# Substitutions in a minibinder against a Geminicoccus response regulator

Target, a response regulator from Geminicoccus (possibly one domain of it): MRRVLLVEDETLVALLLEDMLDDLGFEVVEVASQLETALDLVERVAFDVAVLDVNLGGYIRSFPVADRLRLRGIPFIFATGHERSGLAIAYPGTPVVQKPFRRDELSEALQRALAKNRS

Starting design, a 92-residue minibinder: PTAEEIRAALDGLRAELVEMLRRGGLDDDARRLLRTLIAMTERGAENLQKGKRRYGQIMAEAERREGQDVSPAVRRVLGKLREFLDIIAMVN

Predicted structure:
């Protein structure tokens, strides 16, 4: 079973994603709603892939988490409300799903992220 | 109530929510909440009932938002969220 770190500040969206991820055969092992919590969890918790909301409220972006995941070689995807084009430049090849999520889109993004880590 | 009756109630609610979204007149917060709720109705009752903790978490969040000063559009969508929770409660 693949373990997921979920970084999402909107409680109802996080609960929906947990339900979708469970249905897809993933286990959400931690949910972080704030940047500092997410950074700490990346260092201390074992997981296989992360789902990152781009915006965490209060003008705070999840990019430091993405950069740390990249350094650790842990695959991740972005979830966004509407801003895709800047992500393709800053994080080429990182899958992006647009809110509201469809099950198929979430599954495909996660598979693409995990496939990049295969040897 | 039977599983079929629960599913029919969720389908009926989902149709109402889609119509609300189509008609427009919602602020951004109301639209985001409405889309999340539509997605929840598509998941079916059984997935949410696997974890009574998740039902309780959704209920607590709904109550928290109902106590806030929100736009009339958001308040209408919160009413629909309450309807969703009432339907889910019938699953046992």
């Amino acid at each position: 079973m693949r373990r997921v770190l979920l970084v999402e500040d909107e409680t109802l969206v996080a609960l929906l994603l947990e339900d979708m991820l469970d249905d897809l055969g993933f286990e959400v092992v931690e949910v972080a709603s704030q940047l500092e919590t997410a950074l700490d969890l990346v260092e201390r918790v074992a997981f296989d892939v992360a789902v990152l909301d781009v915006n965490l409220g209060g003008y705070i972006r999840s990019f430091p988490v993405a950069d740390r995941l990249r350094l650790r070689g842990i695959p991740f995807i972005f979830a966004t409300g509407h801003e895709r084009s800047g992500l393709a430049i800053a994080y080429p090849g990182t899958p992006v799903v647009q809110k509201p999520f469809r099950r198929d889109e979430l599954s495909e993004a996660l598979q693409r992220a995990l496939a990049k880590n295969r040897s | 109530p039977t599983a079929e009756e629960i599913r029919a109630a969720l389908d009926g609610l989902r149709a109402e929510l889609v119509e609300m979204l189509r008609r427009g007149g919602l602020d951004d917060d109301a639209r985001r909440l409405l889309r999340t709720l539509i997605a929840m109705t598509e998941r079916g009752a059984e997935n949410l009932q696997k974890g009574k903790r998740r039902y309780g978490q959704i209920m607590a969040e709904a109550e928290r938002r109902e106590g806030q000063d929100v736009s009339p559009a958001v308040r209408r969508v919160l009413g629909k969220l309450r309807e969703f929770l009432d339907i889910i409660a019938m699953v046992n």

The site is a mostly helical surface of the target. Leu12, Val13, Leu15, Leu16 and Met20 form a hydrophobic strip, with Glu10 and Thr11 at one end and the acidic Glu18, Asp19, Asp22 and Asp23 toward the other. Pro100 and Arg102 lie on a neighbouring loop. The binder faces the site with helices 2 and 3. All structures and effects on binding are a prediction model's estimates, presumably reasonable but not measured.

## Helices 2 and 3 along the target helix

The first mutant is Q57L/R65K, both in helix 3. In the starting design, binder Gln57 rests on target Leu15, while Arg65 pairs with target Glu10 and lies against Leu12. The predicted effect is neutral, and the starting design is kept. Lys65 preserves the salt bridge, but Leu57 only grazes Leu15. The binder also shifts: its Arg32 gains salt bridges to target Glu8, Asp9 and Asp53, while helix 2 loses packing against Leu12 and Met20. These changes may offset each other.

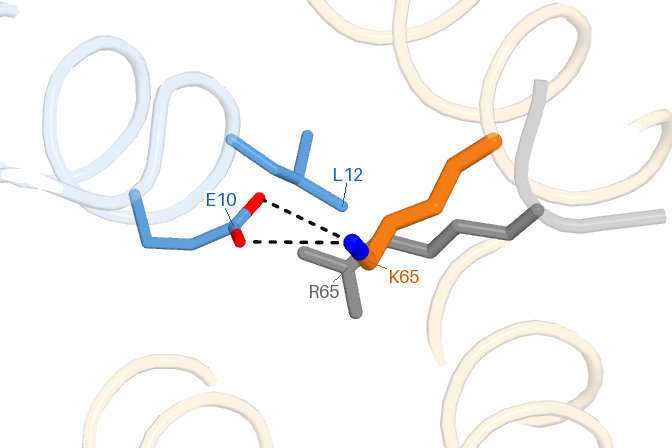
R65K beside target Glu10 and Leu12, with the old side chain in gray, the new one in orange and target residues in blue. Here and below, any dashes link polar atoms that lie close in one sampled model; the discussion ignores those that don't recur across predictions.

G44Y changes a helix 2 glycine that has no lasting contact with the target. It is predicted to be strongly beneficial, and this mutant becomes the best design so far. Tyr44 lies against target Asp19 and hydrogen bonds to it. Binder Lys50 now contacts Asp19, hydrogen bonds to its backbone and pairs with Asp22, although binder Arg43 gives up its salt bridge to Asp19. The ring probably fills space that glycine leaves empty, while bringing a hydroxyl to an acidic surface.

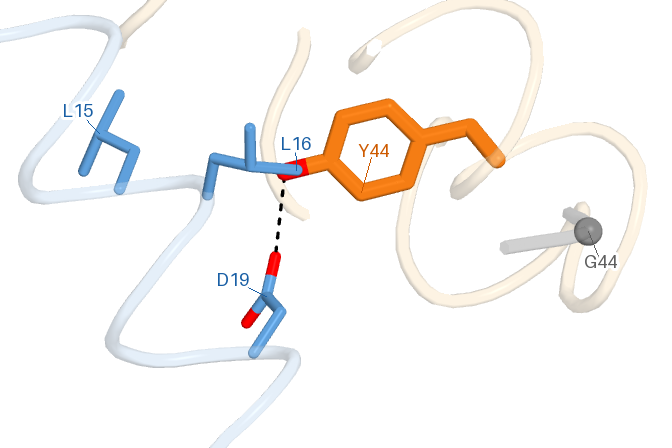
G44Y with target Leu15, Leu16 and Asp19.

In the Tyr44 design, binder Arg65 no longer holds a steady target contact. Replacing it, in R65M, has a neutral predicted effect, and arginine stays. Met65 only brushes target Leu12, apparently too lightly to matter.

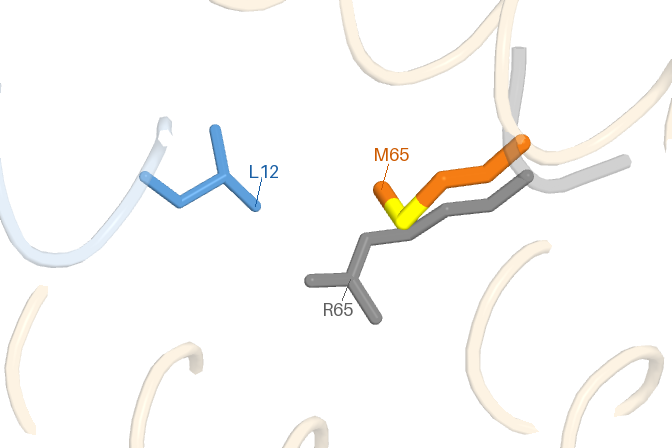
R65M with target Leu12.

E61S shortens a helix 3 glutamate that sits against target Thr11 and Leu12. Here the predicted effect is negative. Ser61 still meets Leu12 but no longer reaches Thr11, which suggests that the length of the glutamate helps cover this end of the strip.

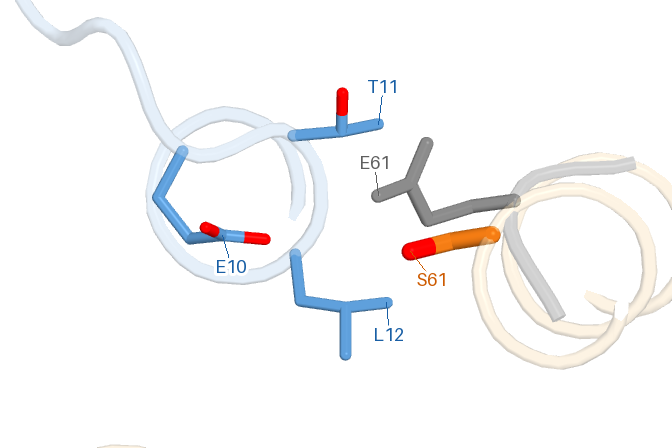
E61S with target Glu10, Thr11 and Leu12.

Y44S/E61R replaces both the tyrosine bonded to target Asp19 and the glutamate over target Thr11 and Leu12. The pair is predicted to be strongly deleterious. The binder cannot be placed on the target with confidence, so no new contacts can be described. Loss of the ring is a plausible cause, given the result for G44Y, but its share cannot be separated from that of Arg61.

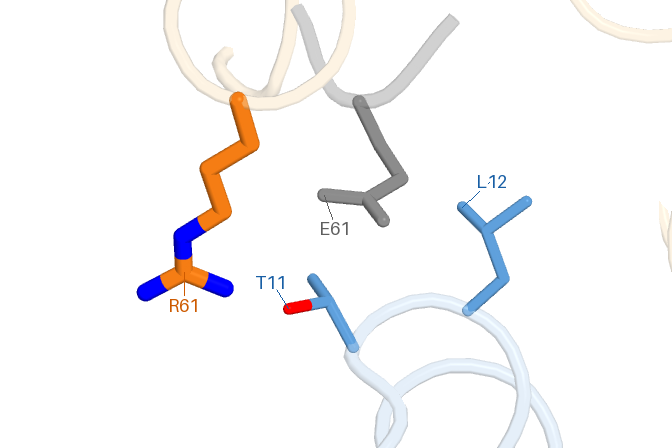
E61R, one substitution of Y44S/E61R, with target Thr11 and Leu12.

## Helix 4 and the acidic end of the site

L81I alters a helix 4 leucine at the limit of contact with target Leu12. The prediction is essentially unchanged, and leucine is retained. Ile81 is just as marginal a contact, so the different branching seems to matter little to the interface.

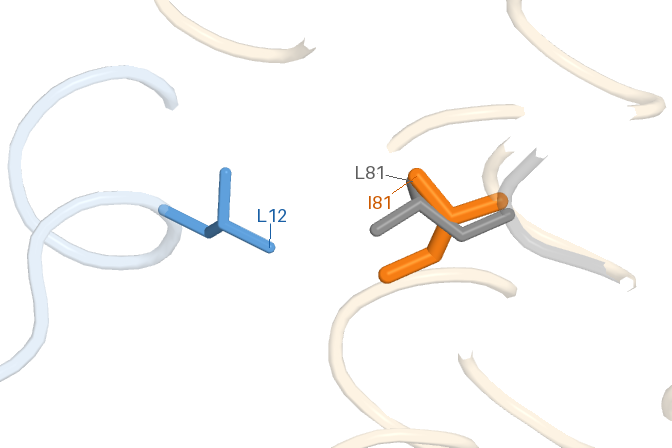
L81I with target Leu12.

Y44F/R54N removes the tyrosine hydroxyl near target Asp19 and shortens binder Arg54, which lies across target Leu15 and Asp19 and forms salt bridges with Glu18 and Asp19. The predicted effect is negative. Phe44 and Asn54 each contact only Leu15, and new salt bridges from binder Arg43 and Lys50 to Asp19 evidently do not compensate. The lost polar contacts are a likely explanation, though neither substitution is tested alone.

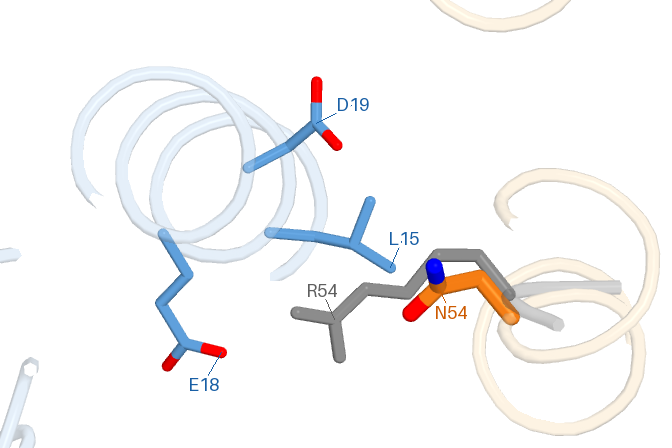
R54N, one substitution of Y44F/R54N, with target Leu15, Glu18 and Asp19.

R43F/R65M combines the methionine at position 65 with a change in helix 2. Binder Arg43 lies over target Leu16 and Met20 and pairs with Asp23, but also sits near the like charge of target Arg103; Arg65 has no steady partner. This mutant is predicted to be beneficial and becomes the best design so far, carrying both substitutions along with Tyr44.

Phe43 covers target Leu16, Asp19, Met20 and Asp23, and Met65 settles against Leu12. Binder Glu42 gains a salt bridge to target Arg102 and Tyr44 reaches Leu16, while binder Lys50 loses its hydrogen bond to the Asp19 backbone and a salt bridge to Asp23. An aromatic ring plausibly suits the hydrophobic patch and avoids repulsion from Arg103. Because R65M alone is neutral, Phe43 probably supplies most of the gain, although the two may cooperate.

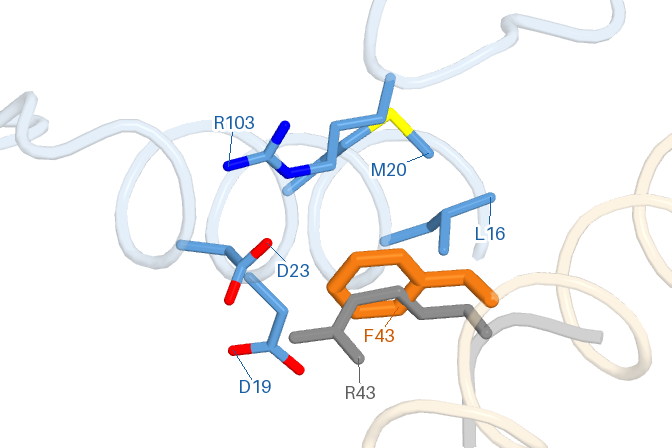
R43F, one substitution of R43F/R65M, with target Leu16, Asp19, Met20, Asp23 and Arg103.

## The rim of the interface

E61K reverses the charge of the binder residue covering target Thr11 and Leu12. It is predicted to be neutral and is not carried forward. Lys61 makes the same contacts. Taken with E61S, this suggests that reach matters more than charge here.

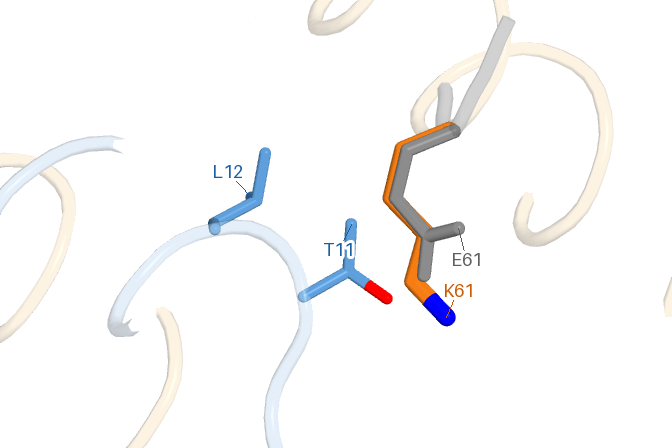
E61K with target Thr11 and Leu12.

A89E places an acid in helix 4, where alanine has no persistent target contact. No appreciable effect is predicted, and alanine stays. Glu89 likewise finds no partner, as expected for a position outside the interface.

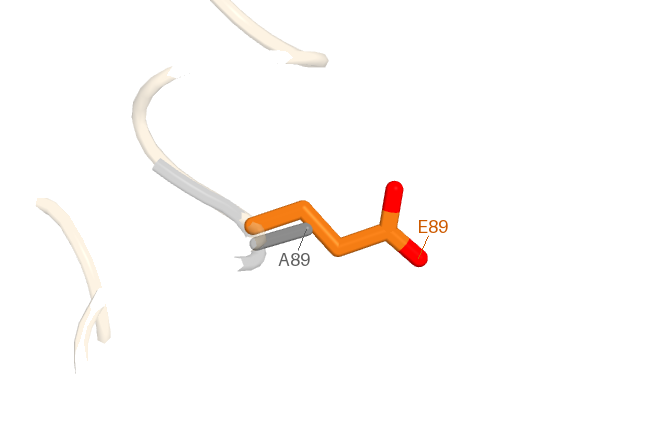
A89E, with no target residue near enough to be drawn.

R35K exchanges basic residues in helix 2, where arginine leans on target Pro100. With a neutral predicted effect, it is set aside. Lys35 also leans on the proline, and binder Ala39 moves against it as well. Either long side chain seems able to supply this contact.

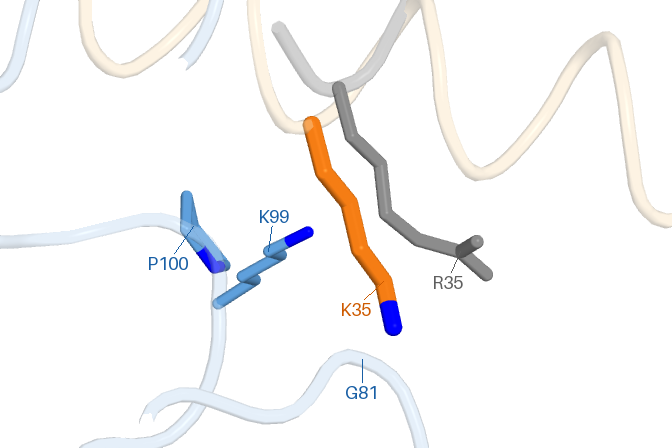
R35K with target Gly81, Lys99 and Pro100.

## The middle of the interface

F43R/K50Y restores arginine in place of the ring over target Leu16, Asp19, Met20 and Asp23. It also replaces binder Lys50, which lies along Asp19 and Asp23 and pairs with Asp22. The predicted effect is strongly negative. Arg43 regains its salt bridge to Asp23, while Tyr50 hydrogen bonds to Asp22 and the Asp23 backbone but cannot form an ion pair. Binder Glu42 parts from target Arg102, and Tyr44 from Leu16. Poorer hydrophobic packing at position 43 and lost charge pairing at position 50 may both contribute.

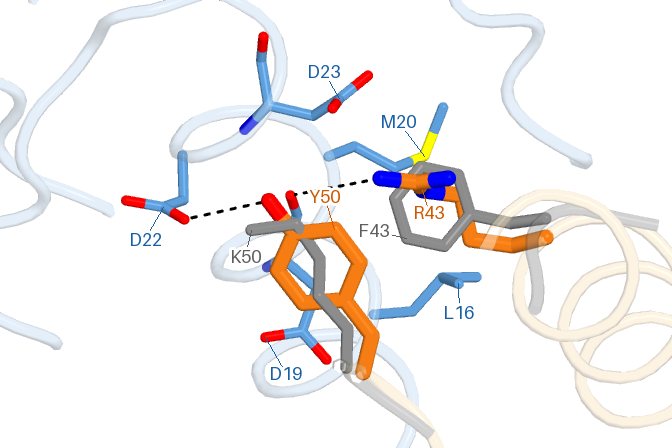
F43R/K50Y with target Leu16, Asp19, Met20, Asp22 and Asp23.

Q57L, now on its own, replaces the glutamine resting on target Leu15. The substitution is predicted to be neutral and is not kept. Leu57 holds the same contact, and binder Ala39 gains one with target Pro100. Extra hydrophobicity at position 57 appears to add little.

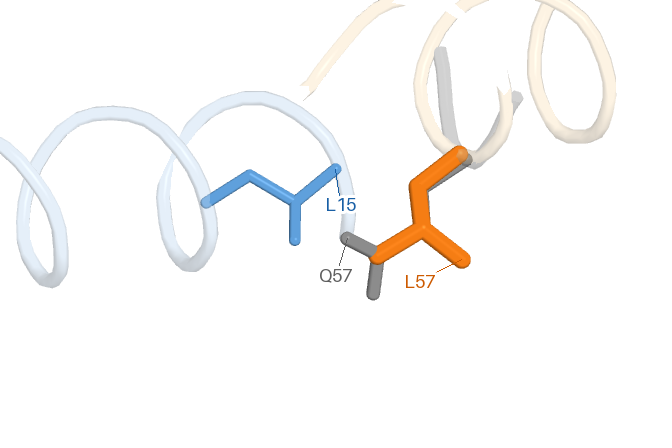
Q57L with target Leu15.

## Helix 2 and the Pro100–Arg102 loop

E42D/M65I shortens the glutamate paired with target Arg102 and puts a branched residue in place of the methionine on target Leu12. The predicted effect is negligible, leaving the best design so far in place. Neither new side chain keeps a steady target contact, so both original contacts seem dispensable.

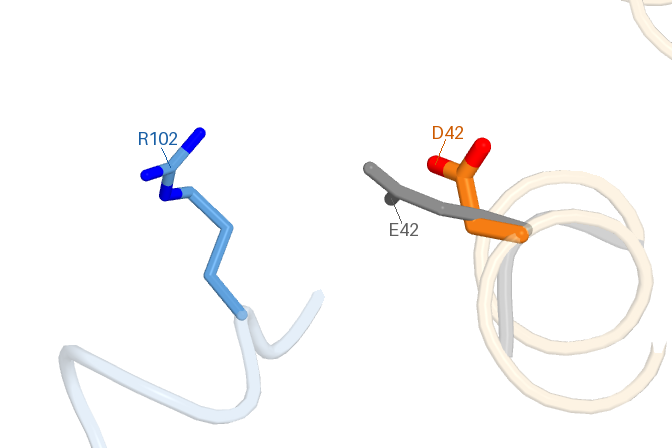
E42D, one substitution of E42D/M65I, with target Arg102.

T2S/R35E changes a binder loop threonine with no steady target contact and reverses the charge of the residue on target Pro100. This pair is predicted to be neutral and is not adopted. Ser2 remains unengaged, and Glu35 lies against target Lys99 and Pro100. Binder Ile38 and Ala39 also meet Pro100, and Glu42 packs against Arg102. The contacts do not explain why this added packing brings no gain.

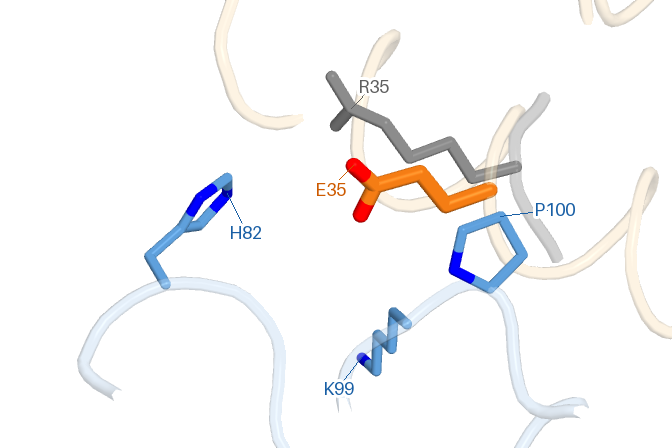
R35E, one substitution of T2S/R35E, with target His82, Lys99 and Pro100.

E42Y/F43H replaces the partner of target Arg102 together with the ring spanning target Leu16, Asp19, Met20 and Asp23. A deleterious effect is predicted. Tyr42 has no stable contact, and His43 no longer reaches Asp23. Binder Lys50 trades packing on Asp23 for a salt bridge and regains its hydrogen bond to the Asp19 backbone. Since E42D/M65I loses the Arg102 pairing without penalty, the smaller, more polar histidine is the likelier cause, though a cost from Tyr42 is not excluded.

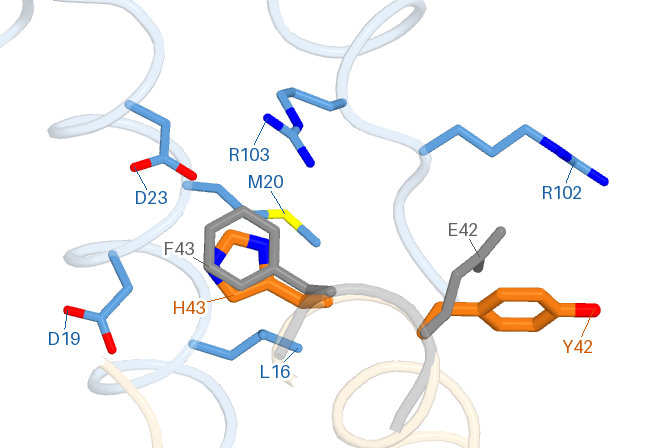
E42Y/F43H with target Leu16, Asp19, Met20, Asp23, Arg102 and Arg103.

A39G/E42Q trims an alanine that skims target Leu16 and Pro100, and removes the charge that pairs with Arg102. The predicted effect is neutral, and neither substitution is retained. Gly39 stays at the edge of contact, and Gln42 only grazes Arg102, again suggesting that this salt bridge contributes little.

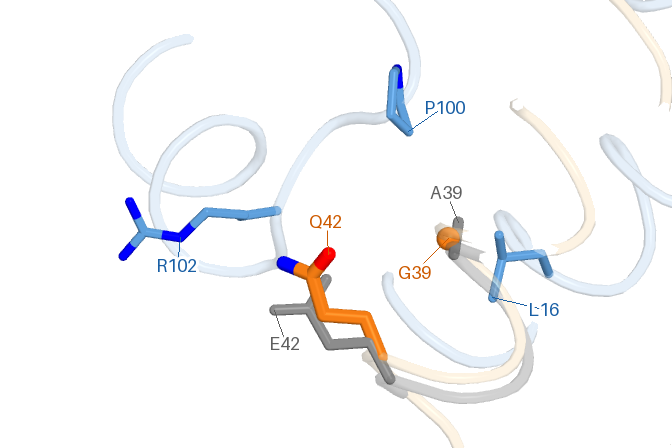
A39G/E42Q with target Leu16, Pro100 and Arg102.

## The whole interface

The best design overall carries G44Y/R43F/R65M: PTAEEIRAALDGLRAELVEMLRRGGLDDDARRLLRTLIAMTEFYAENLQKGKRRYGQIMAEAERMEGQDVSPAVRRVLGKLREFLDIIAMVN

Relative to the starting design, the combined predicted effect is strongly positive, and the interface is modelled with confidence.

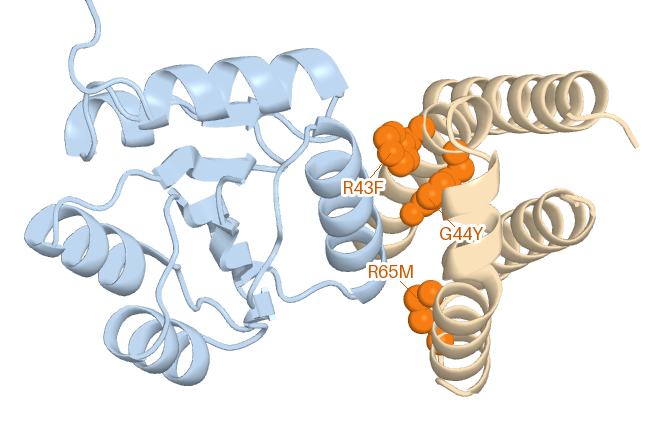
The final complex, with the target in pale blue, the binder in pale orange and the side chains that differ from the start as orange spheres.

The predictions favor a binder that covers the target's hydrophobic strip and meets its acidic border with hydrogen bond donors and positive charge. Adjacent aromatic residues on helix 2 are central: phenylalanine at position 43 over target Leu16 and Met20, and tyrosine at position 44 against Leu16 and bonded to Asp19. Binder Lys50 and Arg54 pair with target Asp22 and with Glu18 and Asp19, respectively. They appear worth keeping, although each is changed only alongside another substitution. Binder Thr36, Met40, Ile58, Glu61 and Met65 surround target Leu12, and position 61 does as well with lysine as with glutamate.

Binder positions 35, 39, 42, 57, 65, 81 and 89 each tolerate at least one alternative, and extra contact with the target's Pro100 loop brings no predicted advantage. The predictions disfavor designs with a small residue at position 44, serine at 61, or arginine or histidine at 43, as well as those that strip the polar contacts of positions 44 and 54 from the acidic border.